# Nanobody variants against NrdH-redoxin

The target is NrdH-redoxin from Chloroflexota, a small redox protein with a thioredoxin-like fold. The sequence used may be one domain of it.

Target sequence: MNTENQILFYGVNWCGDCKRSKQIFSEMQVPYVWYDLDKNSRAVEFVKSVNQGMRRVPTIVFPDGSMLMEPRDEVLRAKLQEFQR

Starting binder, a 119-residue nanobody (VHH): DVQLVESGGGLVQAGGSLRLSCAASGFTSEFDYMYWGRQAPGKGREWVSGIFLFDGVTAYASSVKGRFTISRDNAKNTLYLQMNNLKPEDTALYYCAKKAYSRGGIDYWGQGTQVTVSS

Folding the sequences together gives this model.
């Protein structure tokens, strides 16, 4: 399915940082596509390829191709505010 | 290593159409993000549209959504931007670009192709 202008969220359900970031998306009412690294080996390959072989989560990719890796809450909020416009 | 060469720009009247092409060569990964940007005279760069090679997901700036269509050749070496219903405010130097996530997210840029829309 071709889903335009979506934010891609790579992570795992048991990760505290991922849970905090998901809560921020929910609070700001920003939709995203969830890629569970426990269930998607190609998503694991992607995350490792952008993180020098490391499974850094959360990894969040934006429609303009920019990304955040393990962002602090204030950094993520600022970035999401940019893309809500 | 990575080369991006744009073509298809030109002078067109408002309401017209142009199709931009970007021939890509060199390093390629299924995880690359390819995109078009533009820069109007006296203004900063503006992201226009992108496509994720991994799954074909496309994205568009609000100013061009519904008028521009990004696509990629099945052979995976040419990126296109179909621009319809062009407006004078679309006048800019259009750049093809690629973000290589596996290389730390470094961006590669073409030289650009000029699009000029007259009223």
């Amino acid at each position: 399915m071709n889903t335009e202008n979506q934010i891609l969220f790579y992570g795992v359900n048991w990760c505290g940082d991922c849970k905090r970031s998901k809560q921020i998306f929910s609070e700001m009412q920003v939709p995203y596509v969830w890629y569970d690294l426990d269930k998607n080996s190609r998503a694991v390959e992607f995350v490792k390829s952008v993180n020098q072989g490391m499974r850094r989560v959360p990894t969040i990719v934006f429609p303009d191709g920019s990304m955040l890796m393990e962002p602090r809450d204030e950094v993520l909020r600022a970035k999401l505010q940019e893309f809500q416009r | 290593d990575v080369q991006l060469v744009e073509s298809g720009g030109g002078l067109v009247q408002a309401g017209g159409s142009l199709r931009l092409s970007c021939a890509a060569s060199g390093f390629t990964s299924e995880f690359d993000y390819m995109y078009w940007g533009r820069q109007a005279p006296g203004k900063g760069r503006e992201w226009v549209s992108g496509i994720f090679l991994f799954d074909g997901v496309t994205a568009y700036a609000s100013s061009v959504k519904g008028r521009f269509t990004i696509s990629r050749d099945n052979a995976k070496n040419t990126l296109y931007l179909q621009m319809n219903n062009l407006k004078p405010e679309d006048t800019a130097l259009y750049y093809c670009a690629k973000k290589a996530y596996s290389r730390g997210g470094i961006d590669y840029w073409g030289q650009g192709t000029q699009v000029t829309v007259s009223s």

The target's site combines a helical face bearing R42, E45, F46, S49 and V50, a neighboring sheet with a turn at P63 and D64, and the N-terminal loop. The binder's CDR1 reaches the helix and turn, CDR2 extends across the sheet to the N-terminal loop, and CDR3 sits where helix meets sheet. Numbering runs sequentially along each chain and follows no antibody scheme.

All structures and binding effects described here are computed predictions, not measurements.

## CDR2 and CDR3 around the target's sheet

Model output for G56E shows essentially unaltered binding to the target. The binder's G56, in CDR2, only grazes target N2, and the glutamate finds no stable partner. Elsewhere, binder Y101 stops resting against target G65, at no evident net cost. The starting design remains the running best.

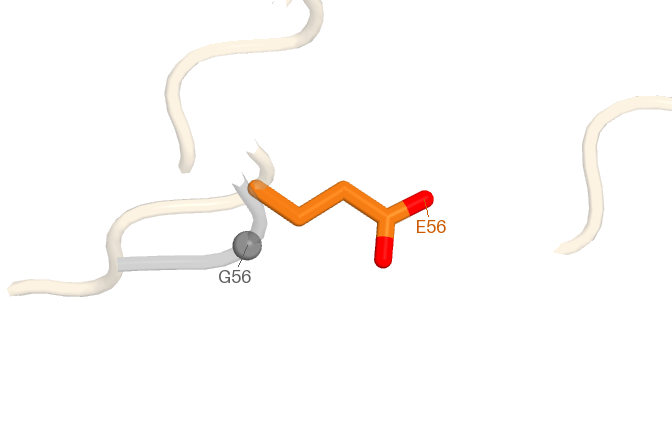
Close-up of G56E, with the old residue gray and the new one orange; target residues, blue in close-ups, are too distant to be drawn here. These views use one predicted model apiece and draw its polar contacts as dashes; the text goes by what most predictions agree on, which may be fewer bonds.

For mutant Y101E, predicted target binding is diminished. The CDR3 tyrosine lies against target V50, G65 and M67 and hydrogen bonds to the G65 backbone, whereas the glutamate variant cannot be placed reliably. A charged carboxylate is probably a poor substitute for an aromatic ring on this largely nonpolar patch. Y101 stays.

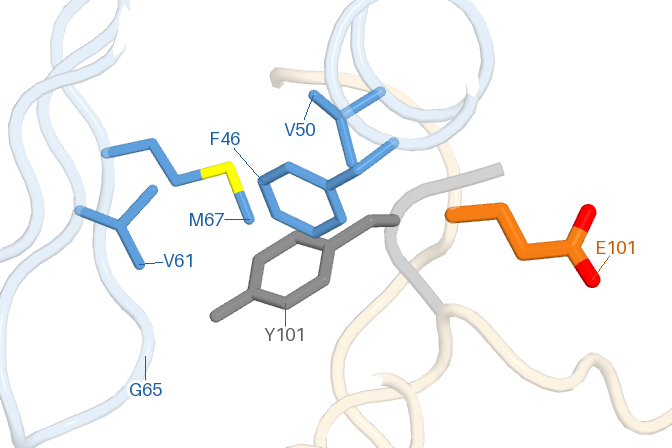
Y101E with target F46, V50, V61, G65 and M67.

Following T28I+D55N, this binder is expected to bind the target more tightly. Binder position 28, in CDR1, makes no lasting contact as either residue. In CDR2, D55 only brushes target Y35, while N55 hydrogen bonds to it; binder F54 meanwhile loses its contact with target R42. A neutral side chain may suit Y35 better, but neither mutation is tested alone. Both enter the running best.

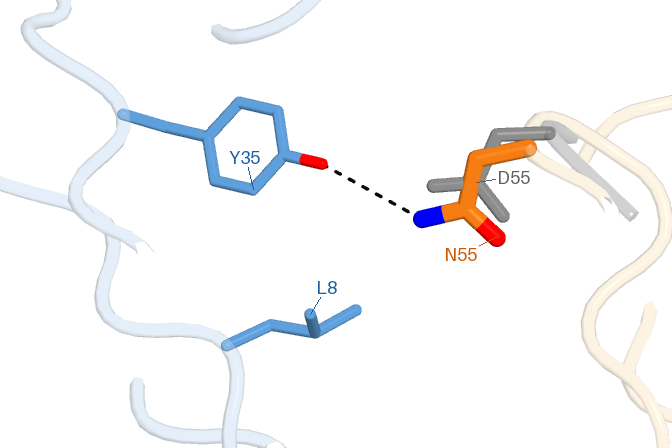
D55N with target L8 and Y35.

Against the target, the F52S variant is predicted to perform far worse than the running best. The binder's F52, in CDR2, covers target V61 and G65, and with serine no dependable binding arrangement emerges. The ring likely acts as a hydrophobic anchor, filling space that a small hydroxyl side chain cannot. F52 is retained.

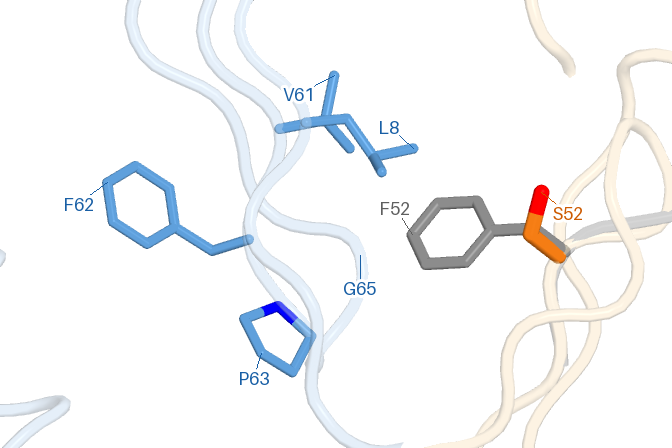
F52S, laid onto the earlier design's pose, with target L8, V61, F62, P63 and G65.

## The target's turn, N-terminal loop and Y35

What happens to predicted binding with Y33M is that it goes down. In CDR1, Y33 hydrogen bonds to the backbone of target P63 and leans on D64 and G65. Methionine keeps the packing but has no hydroxyl to donate the bond, and binder Y101 also loses a contact with target F46. Either loss could contribute, and the mutation is dropped.

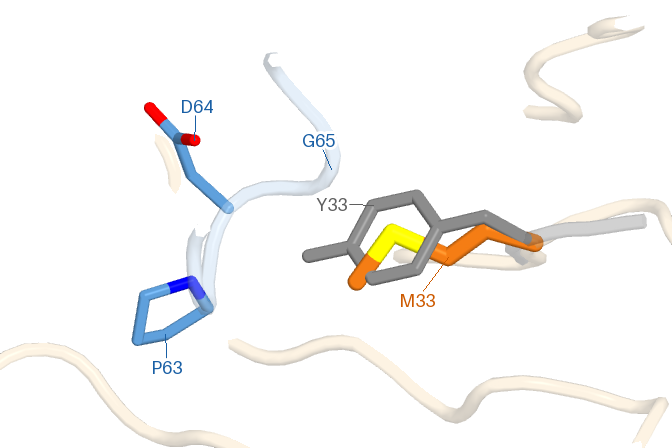
Y33M with target P63, D64 and G65.

Relative to the running best, T58K seems to favor complex formation in the model. Threonine and lysine at this CDR2 position make the same backbone-to-backbone hydrogen bond with target N5, so the contacts do not explain the gain. Target E4 is nearby, but no salt bridge appears. T58K is carried forward with T28I+D55N.

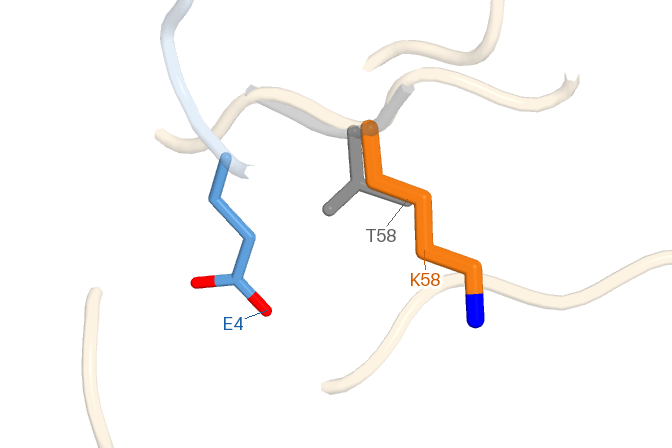
T58K with target E4.

Model output for N55V indicates improved binding to the target. The binder trades its hydrogen bond to target Y35 for packing against that residue, and binder F52 gains a contact with target L8. This part of the sheet plausibly prefers a compact hydrophobic group, which is cheaper to withdraw from water than an amide. V55 replaces N55 in the running best.

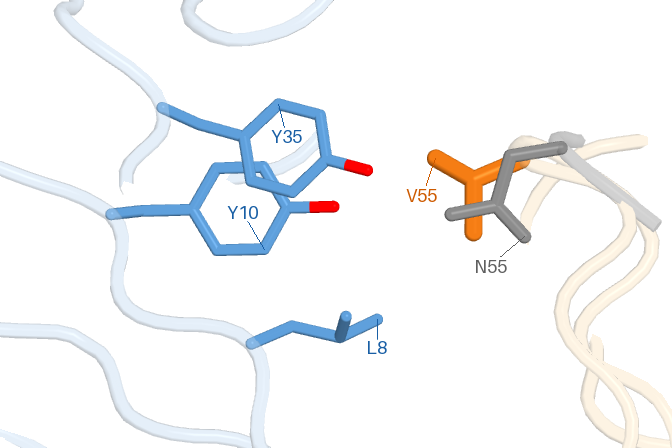
N55V with target L8, Y10 and Y35.

For mutant K58N, computed target binding is preserved. The binder's main-chain hydrogen bond with target N5 persists. Since neutral asparagine does about as well as lysine, positive charge is an unlikely explanation for the earlier gain. Removing the beta-branched threonine may be what matters, though the contacts do not show this. K58 stays.

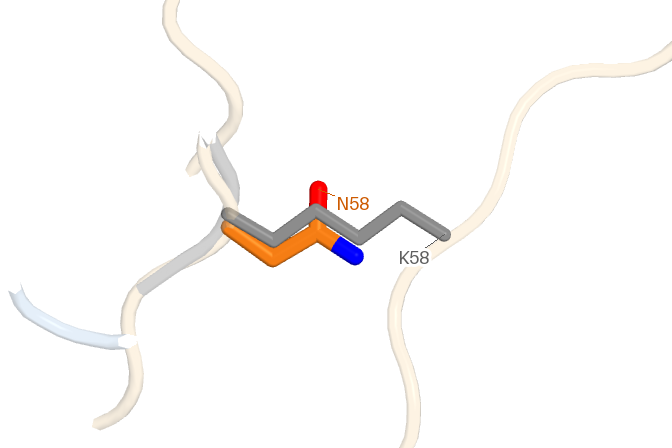
K58N, with no target residue near enough to be drawn.

Following Y33H+A59T, this binder is expected to bind the target far less tightly. Binder H33 still touches target G65, but lacks the tyrosine's D64 contact and its hydrogen bond to the P63 backbone. In CDR2, T59 keeps alanine's contacts with target N5 and P63 and adds its own bond to the P63 backbone. This variant alone cannot divide the loss between the mutations, and neither is kept.

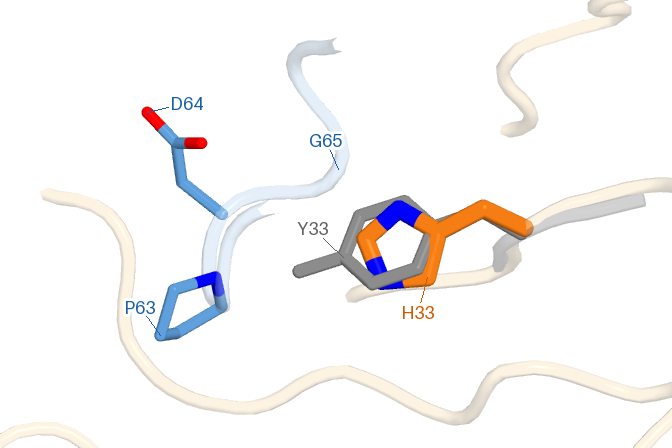
Y33H with target P63, D64 and G65.

Against the target, the Y33E variant performs far worse than the running best in the prediction. The binder's tyrosine fits against the target's turn, while the glutamate variant has no trustworthy placement. Removing the ring and bringing a negative charge toward target D64 and the P63 carbonyl would plausibly both be unfavorable. Y33 is retained.

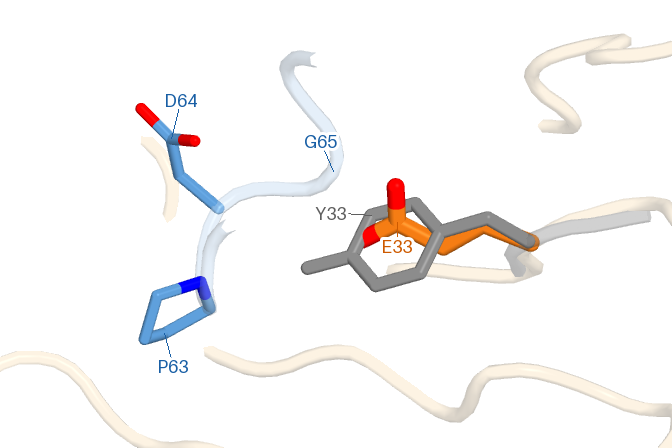
Y33E, laid onto the earlier design's pose, with target P63, D64 and G65.

## The target's helix and turn

With F31V, modelled binding stays put. The CDR1 phenylalanine lies along target E45, F46 and S49, and valine meets F46, S49 and V50. Binder E30 loses its salt bridge with target R42, while binder F54 gains a backbone hydrogen bond to R42 and a contact with target E45. These shifts may offset one another. The running best keeps F31.

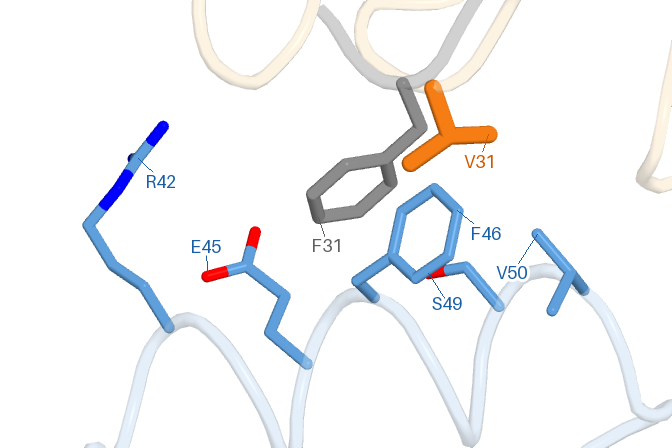
F31V with target R42, E45, F46, S49 and V50.

Relative to the running best, Y33R is predicted to strongly disfavor complex formation. The tyrosine's contacts with target P63, D64 and G65 give way to an uncertain binding arrangement. Arginine might look like a partner for D64, but a long, flexible cation apparently cannot replace the fit of the ring and its hydroxyl. The mutation is dropped.

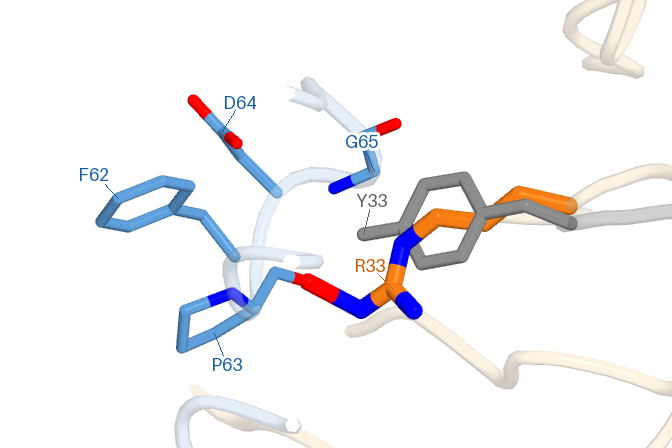
Y33R with target F62, P63, D64 and G65.

Model output for A59T alone shows impaired binding to the target. The binder's threonine again keeps the contacts with target N5 and P63 and adds a hydrogen bond to the P63 backbone, so the contacts leave the loss unexplained; crowding by the larger side chain is one possibility. The drop is smaller than with Y33H+A59T, suggesting that histidine carries its own penalty in that pair. A59 stays.

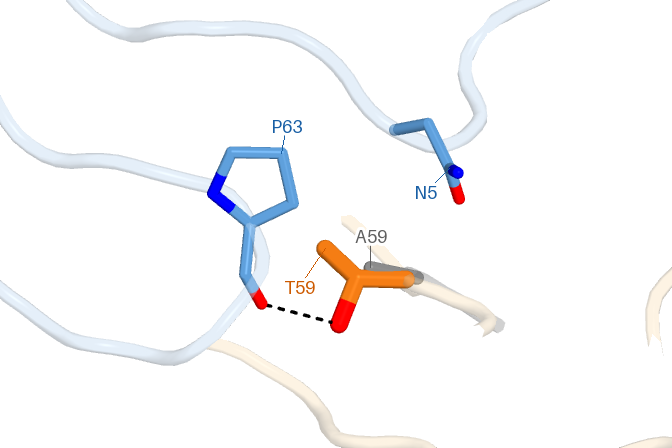
A59T with target N5 and P63.

For mutant Y33Q, predicted target binding is greatly diminished. Glutamine keeps the hydrogen bond to the target's P63 backbone but gives up the packing against D64 and G65. Binder F52 exchanges target G65 for F46, and binder Y101 loses F46. Read alongside Y33M, this suggests that neither the bond nor the packing is enough alone. Tyrosine supplies both and is retained.

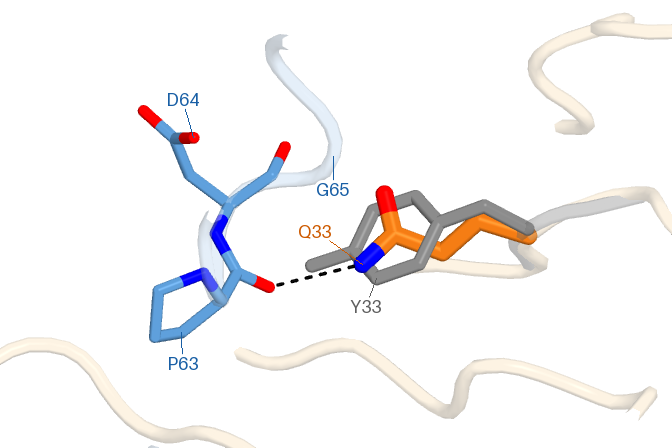
Y33Q with target P63, D64 and G65.

## CDR3 and CDR2 beside target F46

Following Y101F+S102R, this binder is expected to bind the target less tightly. Binder F101 keeps the contacts with target F46, V50 and M67 and rests against G65, but cannot hydrogen bond to its backbone. Binder R102 touches target S49 as serine does, and binder F52 loses target L8. The missing hydroxyl is a plausible cause, though its effect is not separated from the arginine's. Neither mutation is kept.

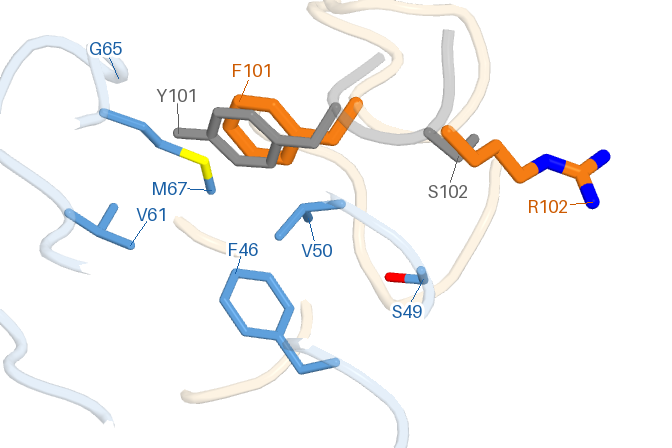
Y101F+S102R with target F46, S49, V50, V61, G65 and M67.

Against the target, the F54I variant is predicted to perform on par with the running best. The binder's F54, in CDR2, sits against target R42 and F46, whereas isoleucine only skims those residues and Y10. Close packing here therefore seems to add little. The running best keeps F54.

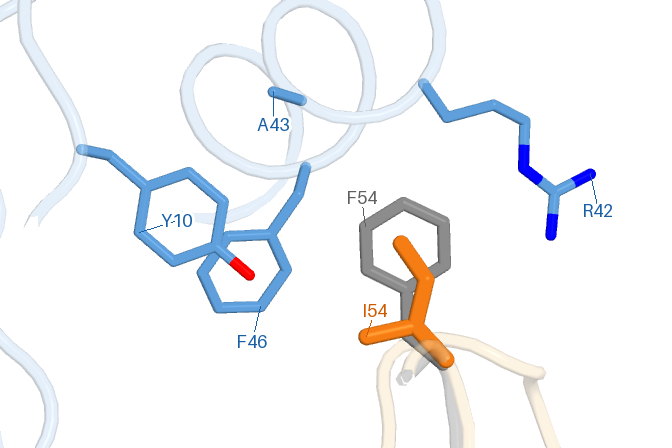
F54I with target Y10, R42, A43 and F46.

## The whole interface

The overall best design carries T28I+D55V+T58K relative to the start, with position 55 reached by way of asparagine. It is predicted to bind far better than the starting design, and its modelled interface is moderately confident.

Final sequence: DVQLVESGGGLVQAGGSLRLSCAASGFISEFDYMYWGRQAPGKGREWVSGIFLFVGVKAYASSVKGRFTISRDNAKNTLYLQMNNLKPEDTALYYCAKKAYSRGGIDYWGQGTQVTVSS

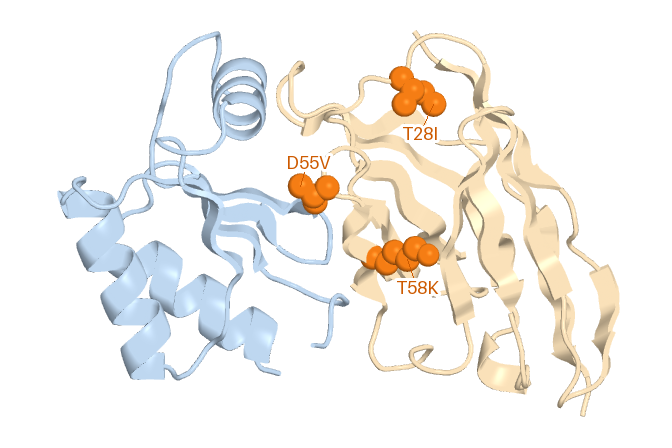
The final complex, with the target pale blue, the binder pale orange and the side chains that differ from the start as orange spheres.

The predictions favor a binder that surrounds the target's V61 to M67 segment with aromatic side chains. Binder Y33 and Y101 each combine ring packing with a hydrogen bond to the target backbone, at P63 and G65 respectively. Binder F52 supplies hydrophobic bulk over target L8, V61, P63 and G65.

Around that core, the predictions favor a compact nonpolar residue such as valine at binder position 55, facing target Y35, and alanine over threonine at 59. Binder position 58 bonds through its backbone, and lysine or asparagine serves about equally. I28 is part of the best design, but its own contribution is unknown. The binder also tolerates valine at 31, isoleucine at 54 and glutamate at 56, with no predicted gain.

The changes to avoid in the binder, by these predictions, are replacing Y33, shrinking F52 to a small polar residue, putting an acid at 101, and combining Y101F with S102R. An extra hydrogen bond is no guarantee of better predicted binding: at both 55 and 59, the favored side chain is a small nonpolar one that simply fits against the target.